A surface crowded with lysines and arginines poses an awkward chemical problem. Their charged tips are comfortable in water, so a binder must repay the cost of covering them while also fitting the nonpolar groups in between. The site considered here, on 50S ribosomal protein L38e from the TACK group of archaea, is such a surface.

Target sequence: MIYFSWWSEMPTEIKDVDEFIEISRRARYCLVKRLKDIVKLKLRTRRMLYTLKVKPSRTDEILKKIHCEVREI

Starting design, a 72-residue helical minibinder: PSPLVYLLDRLSDIYEILADRLRRAEREHGPNSPAARRVRAIMRIHRTIYRTVQRLPLEAEEAAEAAAAQHQ

Predicted structure:
């Protein structure tokens, strides 16, 4: 039986800002991808790339708390 | 950014697009519909590629960037 949760349990998206900031302590860098109505922050750890979607107005406050190098793309 | 970083970024975005497509197909046509099954098939292929690329060491990414710069 193919387990439906495999697709929903391979999350690249994190929705909790505090969790994202904590993961940044073990990330190599954070990518900033600015789109029209949303900004995607992406943390590269050793084996994973995690994404947080934030409003443009909140981006700078979150980036101040990130514990790794920030790279704009 | 290195080619691997750019590739990871694209694969991450494609995965989110496919996940949204699947949810829409399930909602509009049913979870066992041909439309939903087609999206799941694509997502299986994408997931395999994405997980493979995600596991590449950061050193390989840095080596590729250094090699590209050395061609100058």
């Amino acid at each position: 039986m193919i387990y439906f949760s495999w697709w929903s349990e391979m999350p690249t998206e994190i929705k909790d800002v505090d969790e994202f900031i904590e993961i940044s302590r073990r990330a190599r860098y954070c990518l900033v991808k600015r789109l029209k109505d949303i900004v995607k922050l992406k943390l590269r750890t050793r084996r994973m790339l995690y994404t947080l979607k934030v409003k443009p107005s909140r981006t700078d406050e979150i980036l101040k708390k990130i514990h790794c190098e920030v790279r704009e793309i | 950014p290195s080619p691997l970083v750019y590739l990871l970024d694209r694969l991450s975005d494609i995965y989110e697009i496919l996940a949204d497509r699947l949810r829409r197909a399930e909602r509009e046509h049913g979870p066992n519909s041909p439309a939903a099954r087609r999206v799941r098939a694509i997502m299986r292929i994408h997931r395999t590629i994405y997980r493979t690329v995600q596991r590449l060491p950061l050193e390989a990414e840095e080596a590729a960037e250094a090699a590209a710069a050395q061609h100058q």

Every structure and binding outcome here comes from computation rather than experiment. Each trial makes one edit to the binder and is compared with the running best, initially the starting design.

## Trial 1: Tyr50 to Ile

Changing Tyr50 to Ile in the binder's second helix is predicted to be deleterious. The tyrosine only grazes target Thr12 and Leu49, yet with isoleucine the binder cannot be placed reliably. A short, branched side chain may be a poor substitute for a ring here.

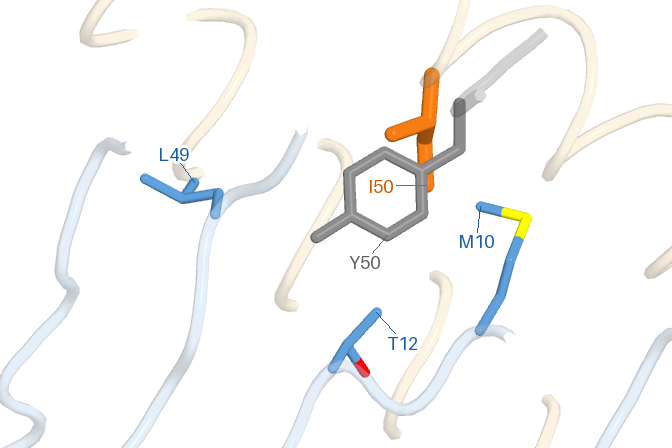
Tyr50 to Ile, with the old side chain in gray, the new one in orange, and target Met10, Thr12 and Leu49 in blue. Each close-up shows one of several predicted models, with close polar atoms joined by dashes; only those that persist from model to model count as bonds in the text.

## Trial 2: Glu61 to Ser

Glu61 to Ser, later in the second helix, ranks lower. Neither side chain holds a steady target contact. The binder shifts, bringing its Ser12 against target Pro11 and its Tyr15 against target Met10. These gains do not explain the result, though losing negative charge near a basic target might.

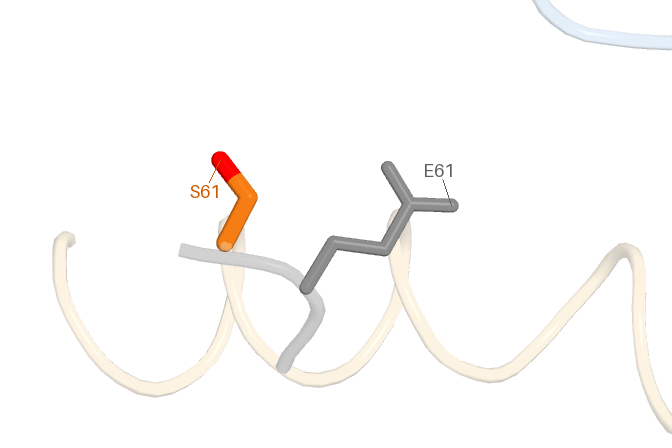
Glu61 to Ser, with the old binder laid onto the new pose and no target residue near enough to draw.

## Trial 3: Ser12 to Leu

In the first helix, Ser12 to Leu is expected to reduce affinity. Serine lightly touches target Lys42, Leu49 and Thr51, while leucine leaves the binding mode uncertain. There may be too little room for a larger, nonpolar group.

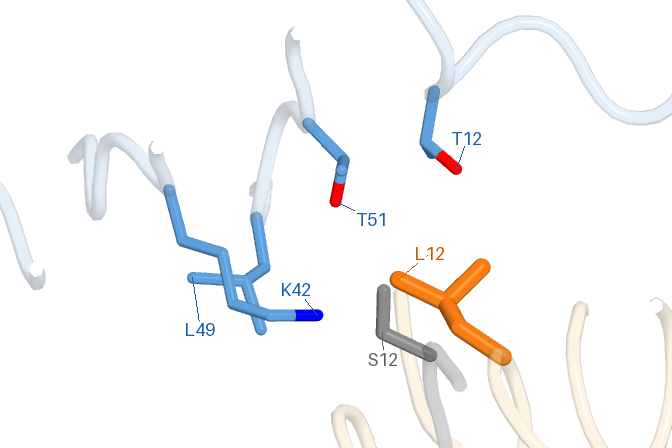
Ser12 to Leu, beside target Thr12, Lys42, Leu49 and Thr51.

## Trial 4: Tyr50 to Phe

Tyr50 to Phe comes out far ahead in the prediction. Where tyrosine skimmed target Thr12 and Leu49, phenylalanine rests against target Met10. Binder Tyr15 also meets that methionine, and binder Glu62 gains a salt bridge to target Arg28. Removing the hydroxyl plausibly lets the ring settle on nonpolar surface without stripping water from a polar group. This design becomes the running best.

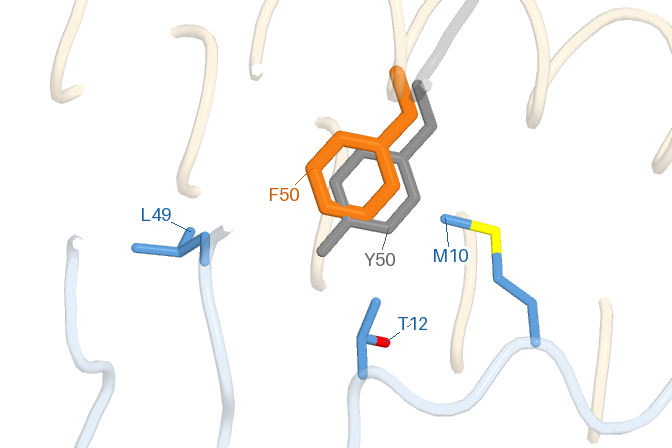
Tyr50 to Phe, with target Met10, Thr12 and Leu49.

## Trial 5: Asp9 to Ser

Asp9 to Ser, in the first helix, is computed to be unfavorable. Aspartate forms salt bridges with target Lys33 and Lys42 and lies against target Lys33 and Ile73. Serine keeps only the hydrogen bond from its backbone to target Lys42, suggesting that the charge matters. Binder Glu16 also loses its packing against target Lys53.

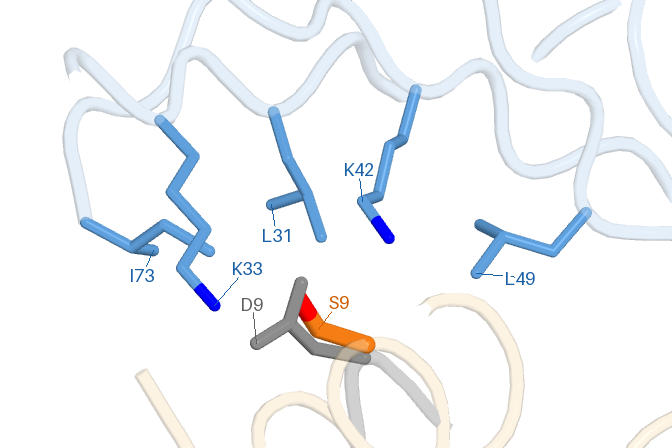
Asp9 to Ser, among target Leu31, Lys33, Lys42, Leu49 and Ile73.

## Trial 6: Tyr15 to His

The first-helix edit Tyr15 to His is predicted to be neutral. Packing against target Met10 gives way to a hydrogen bond with that residue's backbone, and binder Glu16 stops leaning on target Lys53. Gains and losses may cancel, and Tyr15 stays.

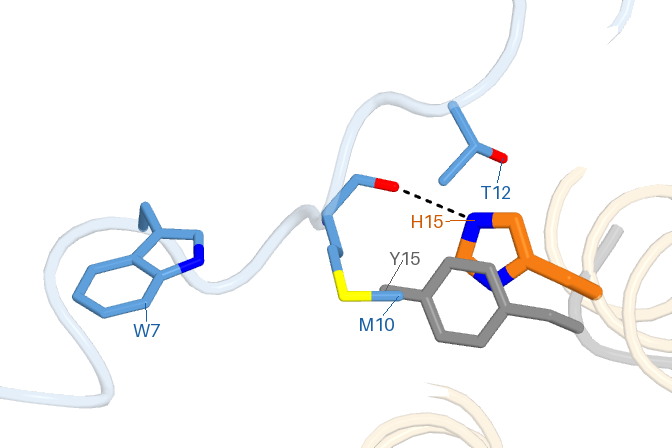
Tyr15 to His, near target Trp7, Met10 and Thr12.

## Trial 7: Leu58 to Trp

Leu58 to Trp, in the second helix, ranks about level with the running best. Leucine lies along target Arg28 and Arg44. Tryptophan contacts target Arg28, Thr45 and Arg46, and its backbone hydrogen-bonds to that Arg28. However, the backbone of binder Leu56 loses its hydrogen bond to target Arg44, perhaps offsetting the gain. Leu58 is retained.

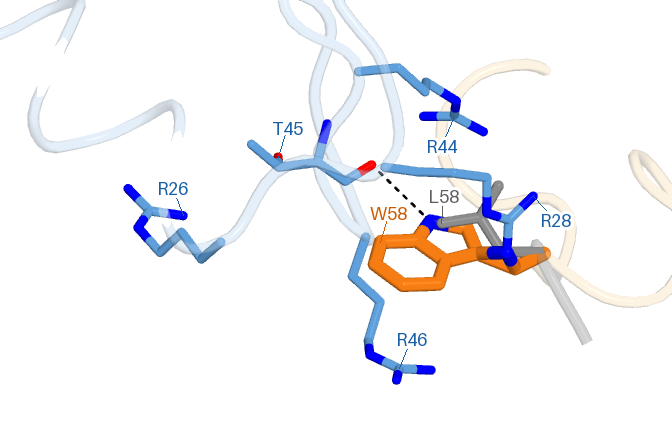
Leu58 to Trp, with target Arg26, Arg28, Arg44, Thr45 and Arg46.

## Trial 8: Asp13 to Leu

Changing Asp13 to Leu in the first helix is expected to reduce affinity sharply. Aspartate makes salt bridges with target Lys33, Lys40 and Lys42, and with leucine no dependable complex emerges. The side chains are broadly similar in shape, which points to the missing charge as the cause.

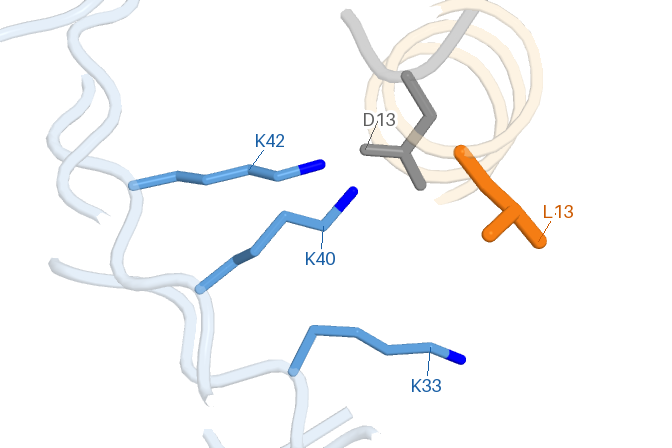
Asp13 to Leu, facing target Lys33, Lys40 and Lys42.

## Trial 9: Val5 to Phe

Val5 to Phe, early in the first helix, ranks far lower. Valine makes a nonpolar contact with target Leu31, whereas phenylalanine leaves the binder's placement in doubt. Both are hydrophobic, so the ring is probably too bulky.

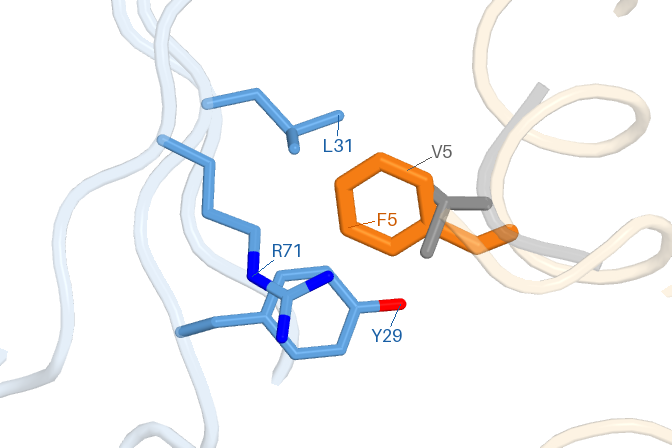
Val5 to Phe, beside target Tyr29, Leu31 and Arg71.

## Trial 10: Pro57 to Val

Pro57 to Val, in the second helix, is predicted to be beneficial. Proline has no persistent target contact, and valine merely brushes target Tyr29 and Arg44, but the binder repositions. Its Tyr6 now meets target Ile73, and its Ser12 and Tyr15 meet target Pro11. It gives up hydrogen bonds from Ser12 to target Thr51 and from the Gln54 backbone to target Arg44, along with the packing of its Glu16 against target Lys53.

Proline constrains a helix, so the benefit may come from a changed backbone together with valine's modest bulk. The edit joins Phe50 in the running best.

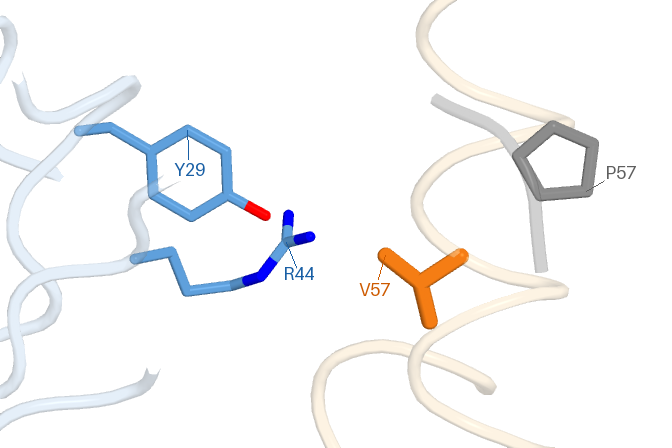
Pro57 to Val, near target Tyr29 and Arg44, with the old binder laid onto the new pose.

## Trial 11: Phe50 to Lys

Phe50 to Lys comes out behind in the prediction. The ring covers target Met10 and Pro11, while lysine only skims target Thr12. Among other changes, binder Ser12 loses its contact with target Pro11 and its hydrogen bond to target Lys42. Taken with tyrosine and isoleucine, this suggests that the position suits a side chain both aromatic and nonpolar.

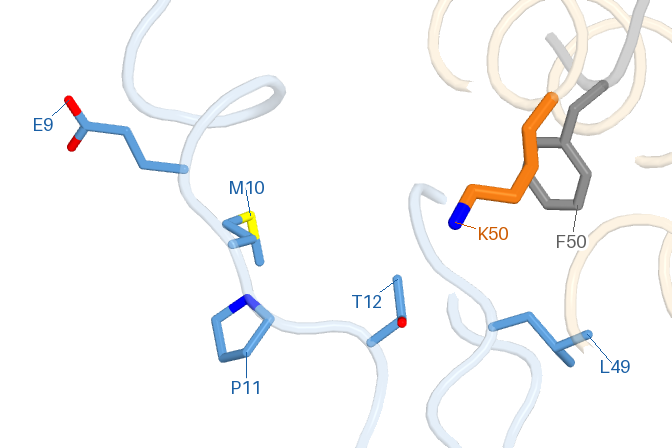
Phe50 to Lys, with target Glu9, Met10, Pro11, Thr12 and Leu49.

## Trial 12: Glu16 to Asp

Shortening Glu16 to Asp in the first helix is computed to be unfavorable. Glutamate forms salt bridges with target Lys40 and Lys53. Aspartate loses them and sits near the like charge of target Glu13. The acid apparently needs the extra methylene to reach its partners.

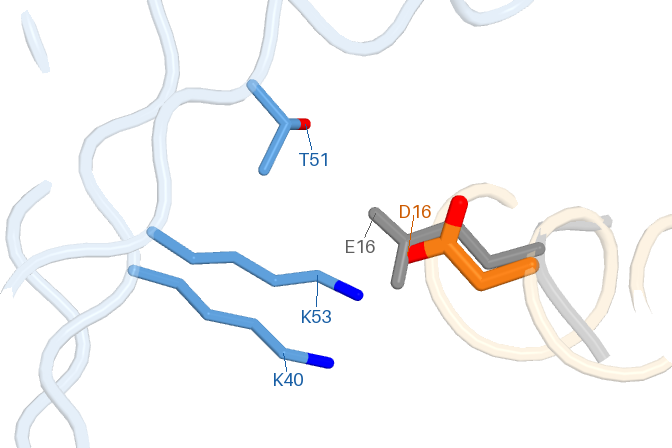
Glu16 to Asp, beside target Lys40, Thr51 and Lys53.

## Trial 13: Asp13 to Tyr

Asp13 to Tyr is predicted to be strongly deleterious. Aspartate pairs with target Lys33, Lys40 and Lys42, but the tyrosine design has no trustworthy bound arrangement. Aromatic rings can attract cations, yet that seems no replacement for a compact carboxylate here.

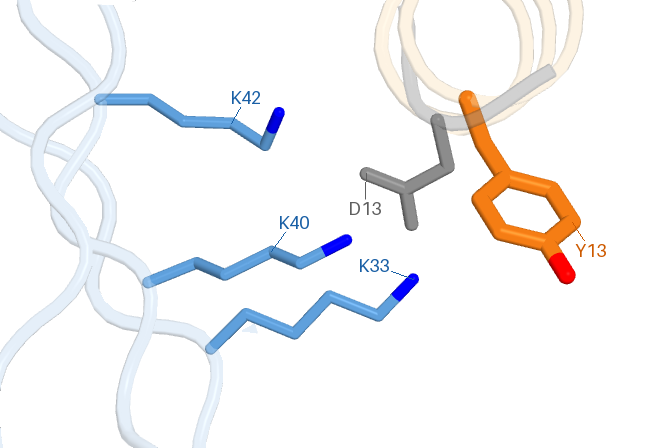
Asp13 to Tyr, with target Lys33, Lys40 and Lys42.

## Trial 14: Val57 to Ala

Trimming Val57 to Ala ranks lower. The light touch on target Tyr29 disappears, while that on target Arg44 remains. Binder Gln54 gains hydrogen bonds to that arginine and binder Phe50 reaches target Leu49, so the contacts do not readily explain the decline. Valine seems to offer something beyond the absence of proline.

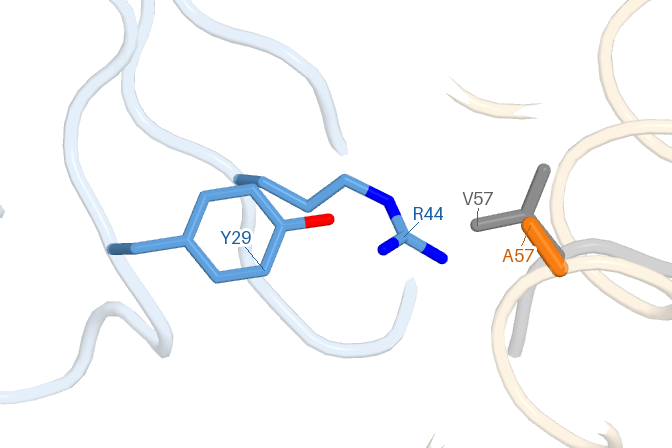
Val57 to Ala, near target Tyr29 and Arg44.

## Trial 15: Asp9 to Glu

Lengthening Asp9 to Glu is expected to reduce affinity. The salt bridges to target Lys33 and Lys42 survive, as does contact with target Ile73. However, the residue's backbone no longer hydrogen-bonds to target Lys42, and binder Leu8 leaves target Arg44, although binder Ser12 gains contact with target Leu49. Serine kept the hydrogen bond without the charge and glutamate does the reverse, so aspartate may be favored for providing both.

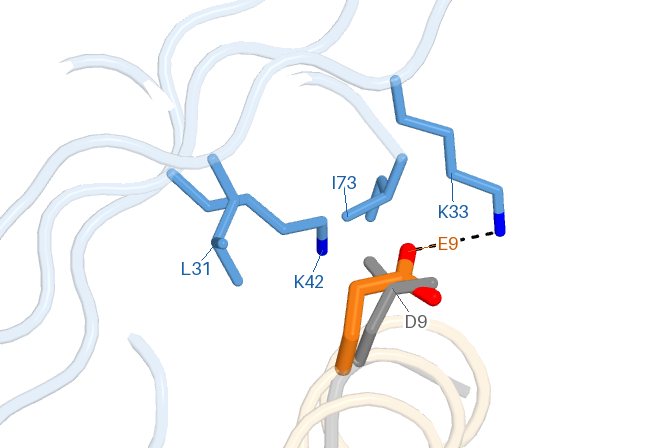
Asp9 to Glu, among target Leu31, Lys33, Lys42 and Ile73.

## Trial 16: Leu8 to Glu

With Leu8 to Glu in the first helix, the design comes out behind in the prediction. Glutamate preserves leucine's packing against target Arg44, adds a salt bridge to it and reaches target Leu49. Elsewhere, binder Pro1 and Tyr6 leave target Ile73, binder Ser12 trades target Pro11 for a hydrogen bond to target Thr51, and binder Glu16 approaches the like-charged target Glu13. These changes may cost more than the new ion pair returns.

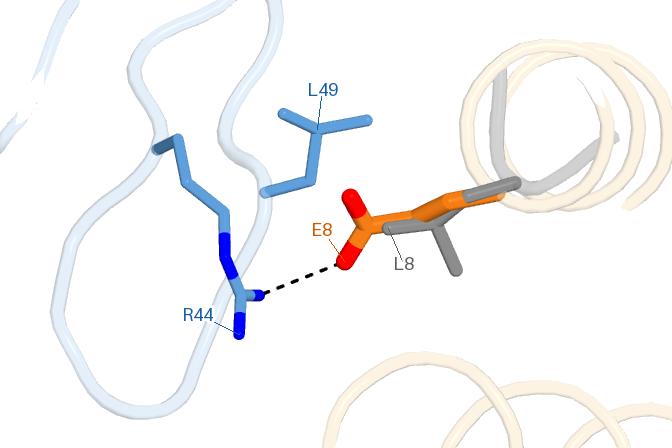
Leu8 to Glu, beside target Arg44 and Leu49.

## Trial 17: Leu58 to Pro

Leu58 to Pro is computed to be highly unfavorable. In the running best, leucine rests against target Arg28 and Arg46, whereas proline scarcely reaches target Arg44. Binder Pro1 also loses target Ile73. Proline lacks the amide hydrogen that a helix uses, so distortion may compound the lost packing.

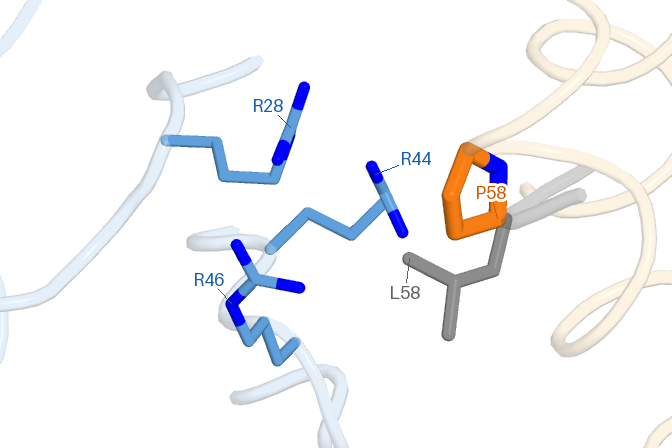
Leu58 to Pro, with target Arg28, Arg44 and Arg46.

## Trial 18: Asp13 to His

Asp13 to His ranks far lower. The salt bridges with target Lys33, Lys40 and Lys42 dwindle to a faint contact with Lys40, and the backbone of binder Asp9 loses its hydrogen bond to target Lys42. Like leucine and tyrosine, histidine offers no negative charge, the likely common cause.

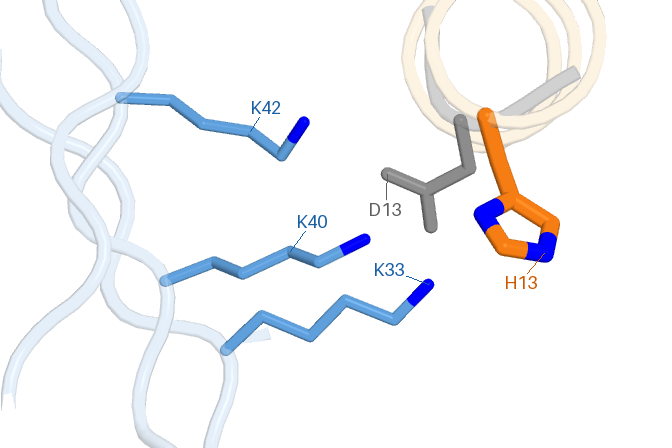
Asp13 to His, facing target Lys33, Lys40 and Lys42.

## Trial 19: Tyr6 to Arg

Tyr6 to Arg, in the first helix, is expected to leave affinity about unchanged. Tyrosine lies against target Ile73, which arginine only grazes. Binder Leu8 loses contact with target Arg44, and binder Arg51 loses its salt bridge to target Glu9. The contacts do not show why these losses cost so little. Tyr6 stays.

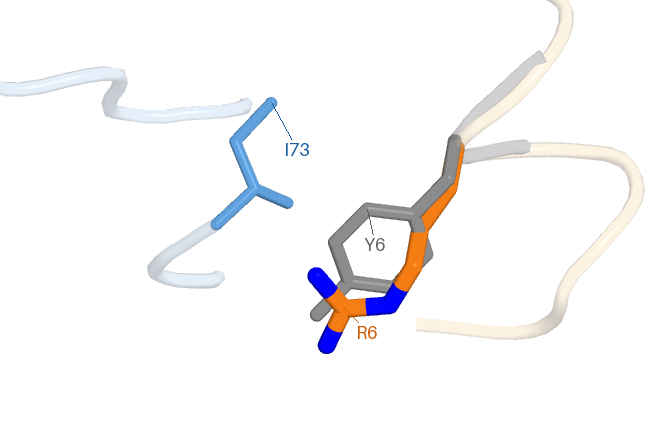
Tyr6 to Arg, next to target Ile73.

## The overall best design

The best design carries Tyr50 to Phe and Pro57 to Val. It comes out far ahead of the start in the prediction, and its interface is modelled with confidence.

Final sequence: PSPLVYLLDRLSDIYEILADRLRRAEREHGPNSPAARRVRAIMRIHRTIFRTVQRLVLEAEEAAEAAAAQHQ

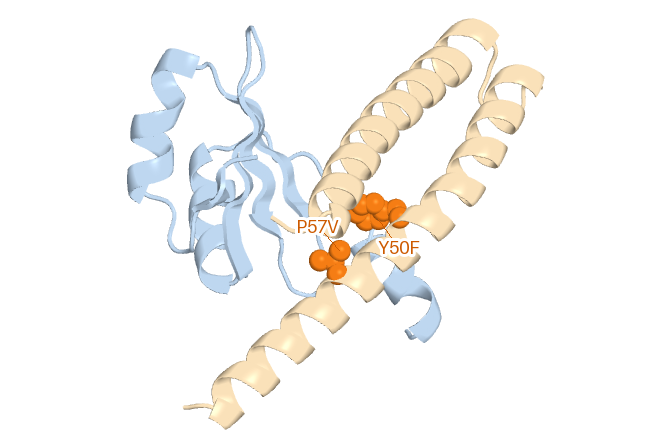
The final complex, with the target in pale blue, the binder in pale orange and side chains that differ from the start as orange spheres.

## What this target wants from a binder

The predictions favor acids of particular lengths along the binder's first helix. Asp13, facing target Lys33, Lys40 and Lys42, is the most sensitive, since every replacement tried ranks far lower. Binder position 9 prefers the short aspartate, while position 16 prefers glutamate, which reaches target Lys40 and Lys53.

On the second helix, they favor a nonpolar ring at position 50, which joins binder Tyr15 over target Met10 and Pro11. They also favor valine at 57, and leucine or tryptophan at 58 against the target's arginines. In the final model, binder Glu61 pairs with target Arg28 and Arg44, binder Glu62 with target Arg46, and binder Glu65 with target Arg28, although only Glu61 is probed by a trial.

Binder positions 6 and 15 tolerate the replacements tried. The predictions argue against added bulk at Val5 or Ser12, proline at 57 or 58, and the charged replacements tried at Leu8 and Phe50. Even on this basic surface, they favor keeping the existing charge pairs and nonpolar packing over the extra salt bridge offered at position 8.